The target is a bacterial nucleotidyltransferase: MNEQLEKFLKVLKILLKKLDGIDFALLGTFNLSLQGIEIIPGDLDLLTDDEGIEKISQIFKSTVAKEKEVGYKETQFQIEGIEVHVVSNKKNSLRPQNFKKHLVWIEKEGLKIPCMSLESELSFYQQAGREKDRGKVRLIQERLQKLK

The starting antibody Fv, numbered sequentially along each chain (H: heavy, L: light, target residues unprefixed), is: VH: DVQLQESGPSLVKPSQTLSLTCSVTGDSITIGYWSWIRKFPGNRLEYMGYVNYKGNTKYNPSLKSRISITRDTSKNQYYLDLNSVTTEDTATYYCANFLLDYWGQGTLVTVSA VL: DIVLTQSPATLSVTPGNSVSLSCRASQSLTLIVHWYQQKSHESPRLLIKYVFDLESGIPSRFSGSGSGTDFTLSINSVETEDFGMYFCQQSYWGIATFGGGTKLEIK

Backbone model:
Amino acid sequence: MNEQLEKFLKVLKILLKKLDGIDFALLGTFNLSLQGIEIIPGDLDLLTDDEGIEKISQIFKSTVAKEKEVGYKETQFQIEGIEVHVVSNKKNSLRPQNFKKHLVWIEKEGLKIPCMSLESELSFYQQAGREKDRGKVRLIQERLQKLK
Amino acid sequence: DVQLQESGPSLVKPSQTLSLTCSVTGDSITIGYWSWIRKFPGNRLEYMGYVNYKGNTKYNPSLKSRISITRDTSKNQYYLDLNSVTTEDTATYYCANFLLDYWGQGTLVTVSA
Amino acid sequence: DIVLTQSPATLSVTPGNSVSLSCRASQSLTLIVHWYQQKSHESPRLLIKYVFDLESGIPSRFSGSGSGTDFTLSINSVETEDFGMYFCQQSYWGIATFGGGTKLEIK
Repeated sequence: MNEQLEKFLKVLKILLKKLDGIDFALLGTFNLSLQGIEIIPGDLDLLTDDEGIEKISQIFKSTVAKEKEVGYKETQFQIEGIEVHVVSNKKNSLRPQNFKKHLVWIEKEGLKIPCMSLESELSFYQQAGREKDRGKVRLIQERLQKLK
Repeated sequence: DVQLQESGPSLVKPSQTLSLTCSVTGDSITIGYWSWIRKFPGNRLEYMGYVNYKGNTKYNPSLKSRISITRDTSKNQYYLDLNSVTTEDTATYYCANFLLDYWGQGTLVTVSA
Repeated sequence: DIVLTQSPATLSVTPGNSVSLSCRASQSLTLIVHWYQQKSHESPRLLIKYVFDLESGIPSRFSGSGSGTDFTLSINSVETEDFGMYFCQQSYWGIATFGGGTKLEIK
């Protein structure tokens, strides 16, 4: 098992326990990695709603701010040296507002992990149109083609 | 709630510049992306472009170099300038946020001699 | 550029009947297709985001479907308030494009 993957799974186990009763989903590079894309995770990224981000910020004593590019709420903190970045899915977001309709459940090392679908991840990157994400768009498209 | 309101002249002569203002309340234009869209007679919609929180713009290539979108963050307003208009630019002009879930009421601009 | 072709251009229907409005894309899209209604003298109103996701406050008789190049807005049991223009829209790479629209009118 990749050493980086083991670190992220350990942090995710902590999060699953501490966030019990809060609706959230994994997104970003770790989500892509869990769904079979060869990519090195940077941060541990979570998607939630406005109620969830306020609860998470209280648990971890972190500050909620508005993200400047799209304007969703965000907070961040560290667990065992891993940066955890949480975003709220709200109006003016490039992600589906009812994110729970776009979940897939991934089982890994005894954990049931709520993850955003690769289709929803692709839709985000395609709409954002950022040059830095062209590689991710290609990798997700290739993965989706293999899964057909 | 976010509200957007267009303002500007309703009549512009050919070859002039069409200039419109969008006033935004309920959110700051220093966050996100802010768009202009127009609807032609015959019900065709055209996305014109946006200005974002940094003041960067992206324009529909069909408008070439005729379009300019600018902003004044102190007034929470952003602007459309469309140069060298013709009668084909007669349309209802809307401002809207990035994903187009908030729209202004629209303003009809007629280009006529 | 991505071209969206809506059909039919005009659809005449008796209230109570169901209809489907077609949107065909010039290339394969994922979830980035959205649907709007526009009634006379009103601004466009978002109905459905991301192919399937009904906006808050939109009646459940509206639904979206599709994948690849073919997308559909369905209205189950059309009501008199539903008459007007319907547009599909794609949001690829920051510049939106709209379909040409379908006019839904009373038969």

All structures and binding outcomes here are computed, not measured.

## Candidate 1

Problem: What do threonine in place of H:Gly32, leucine in place of L:Tyr50 and glutamine in place of L:Trp93 do to binding?

Solution: They greatly weaken predicted binding, leaving no reliable pose. In the starting design, our baseline, L:Tyr50 lies against Arg95 and Pro96 and hydrogen-bonds to Gln127, while L:Trp93 covers Gln126, Gly129 and Arg134. Losing those broad aromatic surfaces may be responsible.

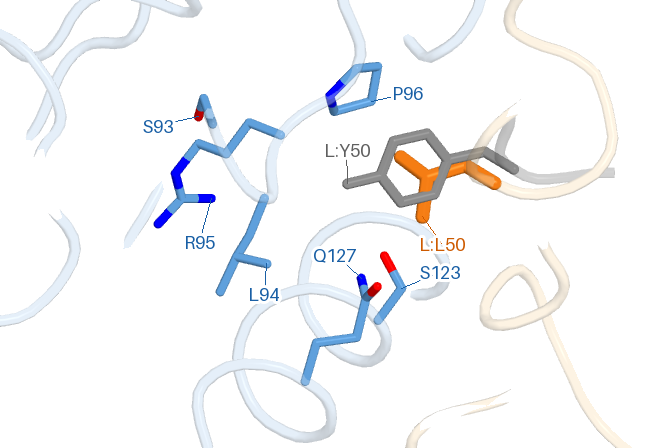
Leucine (orange) in place of L:Tyr50 (gray), near target Arg95, Pro96 and Gln127 (blue). These views use one predicted model apiece and draw its polar contacts as dashes; the text counts only contacts that most of the models share.

## Candidate 2

Problem: Should leucine in place of L:Lys49 go into the affinity-maturation round?

Solution: Yes; it boosts predicted binding and joins the baseline. Neither residue at this framework position steadily touches the target, but L:Glu55 gains a salt bridge to Lys91, which H:Asp101 now also contacts. Removing a positive charge may free these acids to engage the target's lysine.

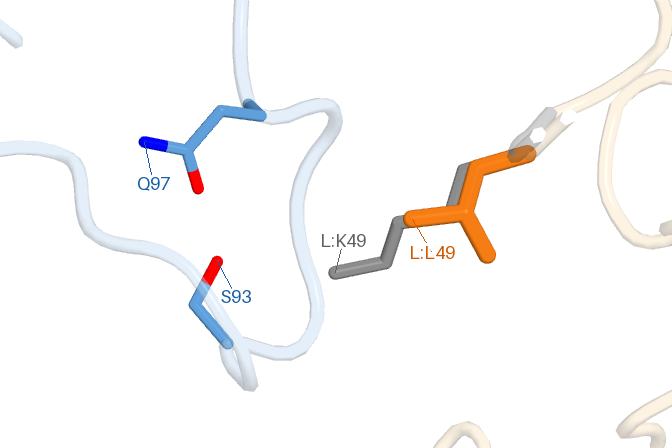
Leucine in place of L:Lys49, with Ser93 and Gln97.

## Candidate 3

Problem: Would histidines in place of L:Asp53 and L:Trp93, plus asparagine in place of L:Gly94, make binding worse or better?

Solution: Far worse, the prediction says, with no convincing pose. In the baseline, L:Asp53 hydrogen-bonds to His102, and the backbones of L:Trp93 and L:Gly94 pair with those of Gln126 and Gln127. That fit may need tryptophan's bulk and glycine's flexibility.

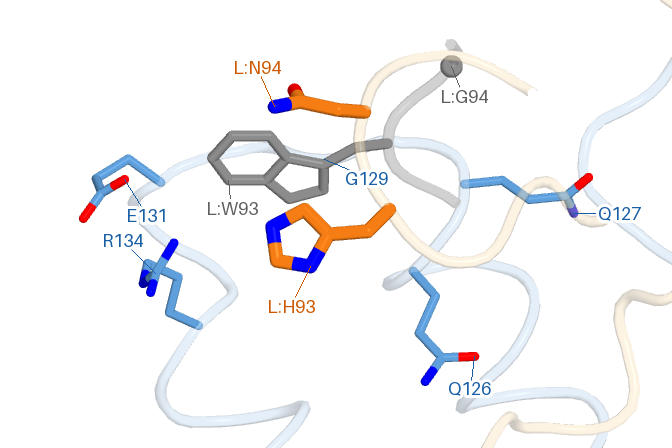
Histidine and asparagine in place of L:Trp93 and L:Gly94, overlaid on the baseline pose near Gln126 and Gln127.

## Candidate 4

Problem: Methionine in place of H:Gly32, asparagine in place of H:Tyr53, histidine in place of L:Ser91: keep or toss?

Solution: Toss; modelled binding worsens. Methionine adds packing against Val70 and Leu94, and H:Lys54 gains a salt bridge to Glu69. However, asparagine drops tyrosine's Lys68 contact, histidine loses serine's hydrogen bond to Gln127, and L:Tyr50 stops packing there. The losses apparently outweigh the gains.

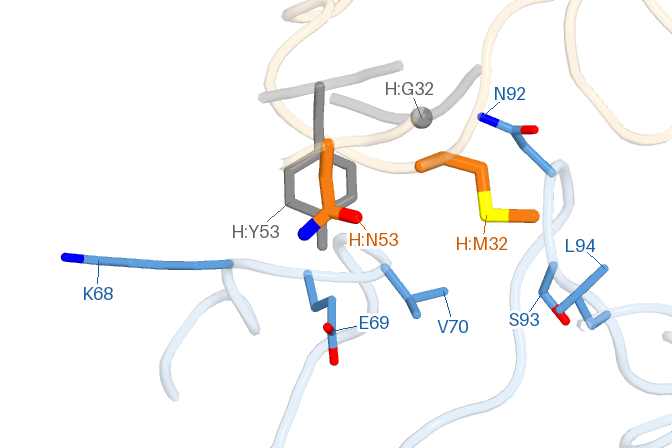
Methionine and asparagine in place of H:Gly32 and H:Tyr53, with Lys68, Glu69, Val70 and Leu94.

## Candidate 5

Problem: How does a variant with isoleucine in place of L:Leu31, phenylalanine in place of L:Asp53 and glycine in place of L:Ser91 compare with the baseline?

Solution: Its predicted affinity falls far short, and its placement is uncertain. L:Leu31 normally nestles against His102, Glu119, Ser120 and Ser123. Isoleucine branches differently, while phenylalanine and glycine cannot supply the side-chain hydrogen bonds to His102 and Gln127. Any of these could matter.

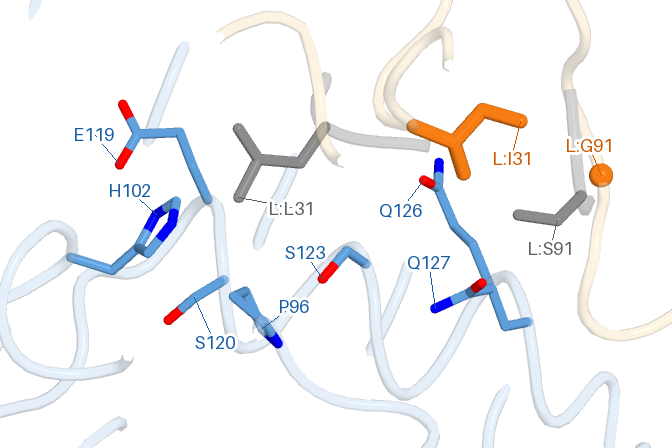
Isoleucine and glycine in place of L:Leu31 and L:Ser91, overlaid on the baseline pose near His102 and Gln127.

## Candidate 6

Problem: Does arginine in place of H:Phe98 give a tighter or looser binder than the baseline?

Solution: Much looser, as modelled. This CDR-H3 phenylalanine makes a hydrophobic contact with Leu94. A charge may be hard to accommodate in the loop as it stands, but without a dependable pose the cause is unclear.

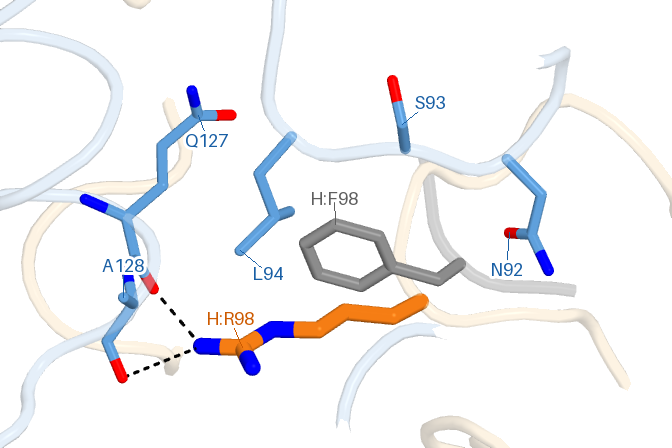
Arginine in place of H:Phe98, with Leu94, Gln127 and Ala128.

## Candidate 7

Problem: What do serines in place of H:Thr30 and H:Ile31, plus valine in place of L:Thr30, do to binding?

Solution: They strengthen predicted binding and enter the baseline. H:Ser30 grazes Lys68 as threonine does, and H:Ser31 gives up isoleucine's packing against Lys66 and Val70. In CDR-L1, L:Val30 keeps the Glu119 contact and adds Leu122, a nonpolar pairing that may contribute.

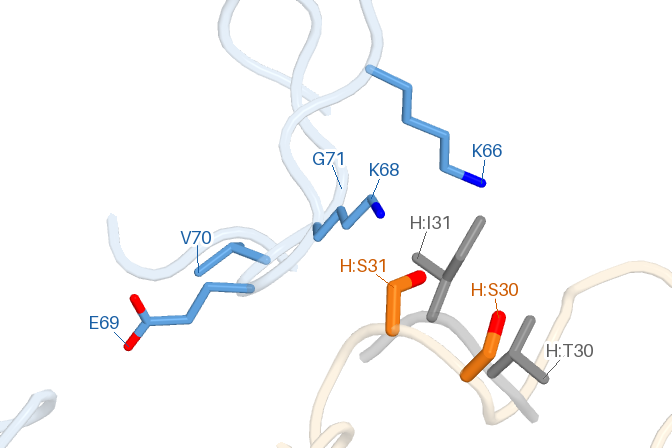
Serines in place of H:Thr30 and H:Ile31, with Lys66, Lys68 and Val70.

## Candidate 8

Problem: Should arginine in place of H:Ser31, lysine in place of H:Leu99 and alanine in place of L:Gly94 go forward?

Solution: No; they severely undermine computed binding, and no clear pose emerges. The original residues only brush the target, so lost contacts explain little. Arginine might be repelled by nearby Lys66 and Lys68.

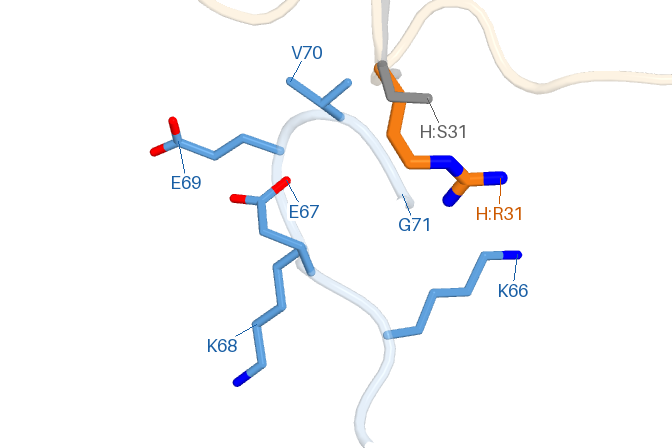
Arginine in place of H:Ser31, with Lys66, Lys68 and Glu69.

## Candidate 9

Problem: Would serine in place of L:Phe52 and asparagine in place of L:Ser91 make binding worse or better?

Solution: Better, by prediction, so both carry forward. In CDR-L2, serine trades phenylalanine's His102 packing for a backbone hydrogen bond with Lys101, suggesting this spot suits a small polar residue. Asparagine preserves the Gln127 hydrogen bond, and nearby L:Trp93 gains packing against Gln126 and Val137.

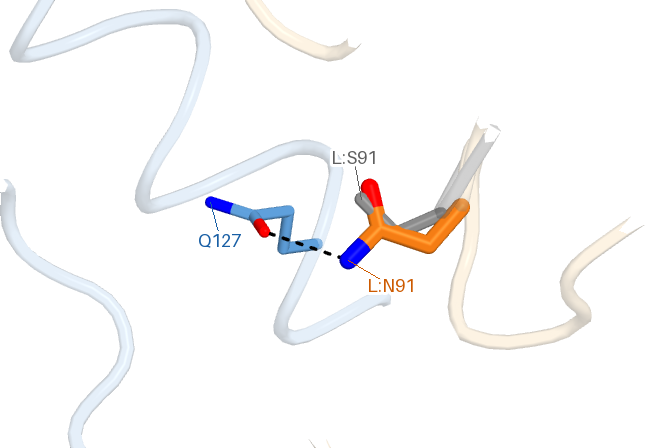
Asparagine in place of L:Ser91, with Gln127.

## Candidate 10

Problem: Isoleucines in place of L:Val51 and L:Ala96: keep or toss?

Solution: Toss; predicted binding worsens. Neither position consistently touches the target, before or after. Yet L:Asn91 loses its Gln127 hydrogen bond, L:Tyr50 its Gln127 packing and L:Leu31 its Glu119 contact. The added bulk may nudge neighbouring loops out of position.

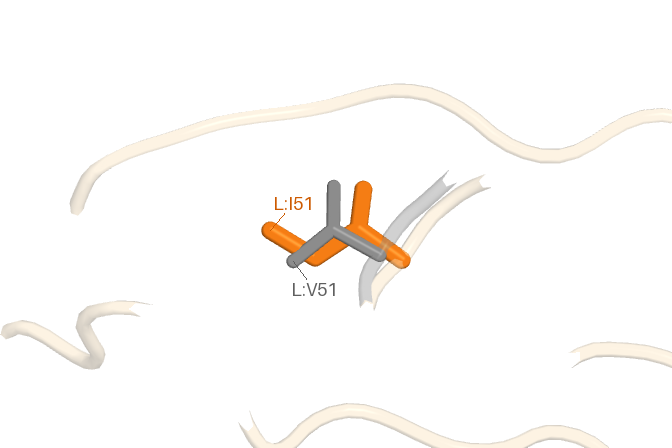
Isoleucine in place of L:Val51, with no target residue close enough to show.

## Candidate 11

Problem: How does a variant with glutamate in place of L:Asp53 and tyrosine in place of L:Trp93 compare with the baseline?

Solution: It falls far short in computed affinity. Glutamate keeps the His102 hydrogen bond but loses the Lys101 salt bridge. Tyrosine merely skims Gln126 and Gln141, whereas tryptophan spans Gln126, Gly129, Arg134 and Val137 and bonds to the target's backbone. The bond from L:Asn91 to Gln127 also disappears. Similar chemistry seems no substitute for shape here.

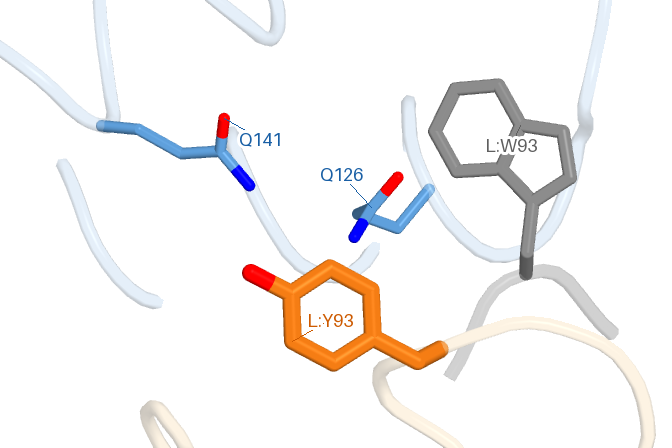
Tyrosine in place of L:Trp93 near Gln126 and Gln141, with the baseline overlaid on the new pose.

## Candidate 12

Problem: Do histidine in place of H:Asp101, valine in place of L:Ile32 and isoleucine in place of L:Ser52 give a tighter or looser binder?

Solution: Looser, as modelled. Valine retains the Ser123 and Gln127 contacts, but histidine exchanges the Lys91 salt bridge for a bond to its backbone. Isoleucine rests on His102 instead of bonding to Lys101, L:Asp53 loses its Lys101 salt bridge, and L:Trp93 its Gly129 hydrogen bond. These polar losses plausibly explain the decline.

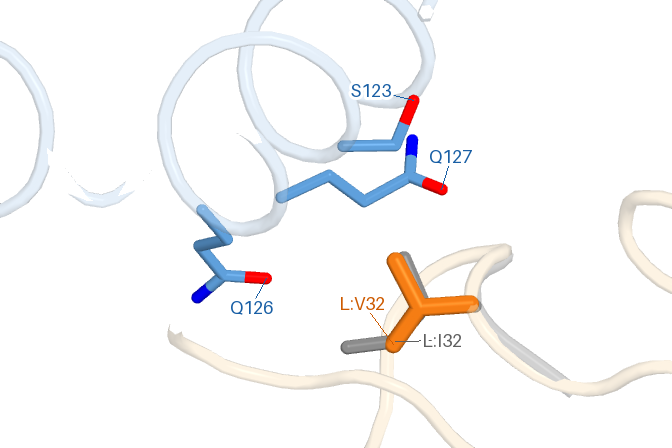
Valine in place of L:Ile32, with Ser123, Gln126 and Gln127.

## Candidate 13

Problem: What do alanine in place of H:Gly32 and methionine in place of L:Val30 do to binding?

Solution: They sharply weaken predicted binding, leaving the pose unresolved. Methionine may be too long for valine's spot against Glu119 and Leu122. Glycine lightly touches Glu69 and Val70, but simple crowding there seems less likely, since candidate 4 accommodates a larger residue.

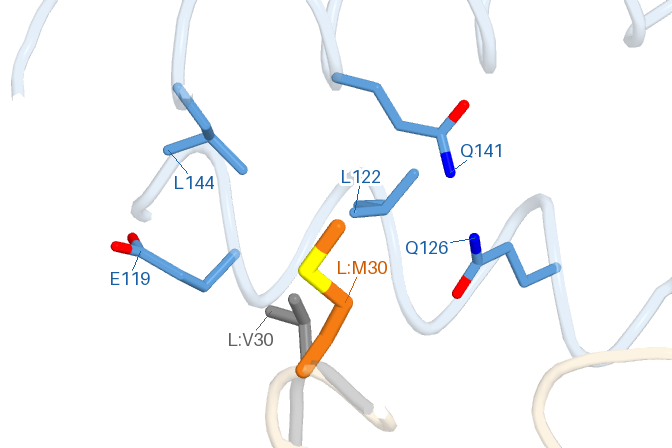
Methionine in place of L:Val30, overlaid on the baseline pose near Glu119 and Leu122.

## Candidate 14

Problem: Should arginine in place of H:Phe98, phenylalanine in place of H:Leu100 and tyrosine in place of H:Asp101 go forward?

Solution: Yes; they boost predicted binding and join the baseline. Arginine keeps the Leu94 contact and adds hydrogen bonds to the backbones of Gln127 and Ala128. Tyrosine leans on Lys91 without aspartate's salt bridge, while H:Phe100, like leucine, makes no lasting contact. L:His34 gains a bond to Gln127 as L:Tyr50 loses its packing there. Since arginine alone fares badly in candidate 6, it probably depends on its new neighbours or the mutations adopted in between.

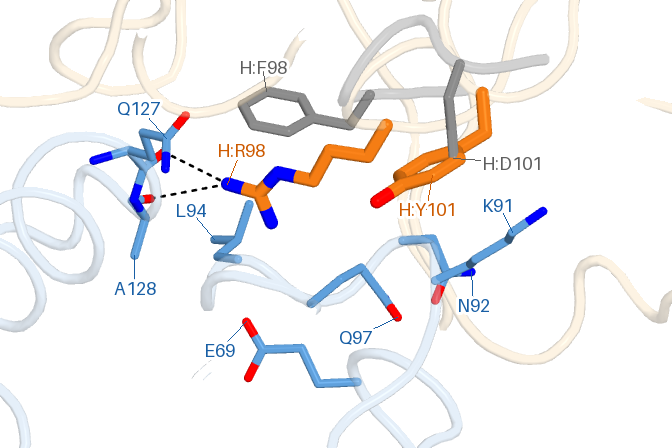
Arginine and tyrosine in place of H:Phe98 and H:Asp101, with Lys91, Leu94, Gln127 and Ala128.

## What the predictions favor

Candidate 14, which inherits the mutations of candidates 2, 7 and 9, is the best design and is predicted to bind far better than the start: VH: DVQLQESGPSLVKPSQTLSLTCSVTGDSISSGYWSWIRKFPGNRLEYMGYVNYKGNTKYNPSLKSRISITRDTSKNQYYLDLNSVTTEDTATYYCANRLFYYWGQGTLVTVSA VL: DIVLTQSPATLSVTPGNSVSLSCRASQSLVLIVHWYQQKSHESPRLLILYVSDLESGIPSRFSGSGSGTDFTLSINSVETEDFGMYFCQQNYWGIATFGGGTKLEIK

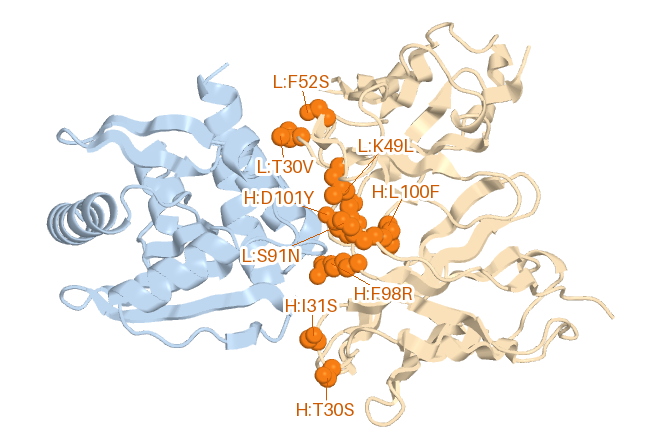
The final complex, with the target pale blue, the binder pale orange and mutated side chains as orange spheres.

The predictions favor hydrogen-bonding partners around Gln127, here L:His34, L:Tyr50 and L:Asn91, with H:Arg98 reaching its backbone in a suitable context. They favor tryptophan at L:93, spanning Gln126 to Val137, and branched nonpolar residues at L:30 to L:32 against the helix carrying Glu119 and Ser123. The target's lysines suit acids and aromatic rings: L:Asp53 meets Lys101 alongside the small, polar L:Ser52, L:Glu55 and H:Tyr101 meet Lys91, and H:Tyr53 meets Lys68. Leucine is preferred to lysine at L:49.

They discourage enlarging L:51 and L:96 together, sacrificing hydrogen bonds to Gln127, and replacing L:Trp93, L:Asp53, H:Gly32 or L:Gly94. Those replacements appear only alongside other mutations, so each warning is tentative.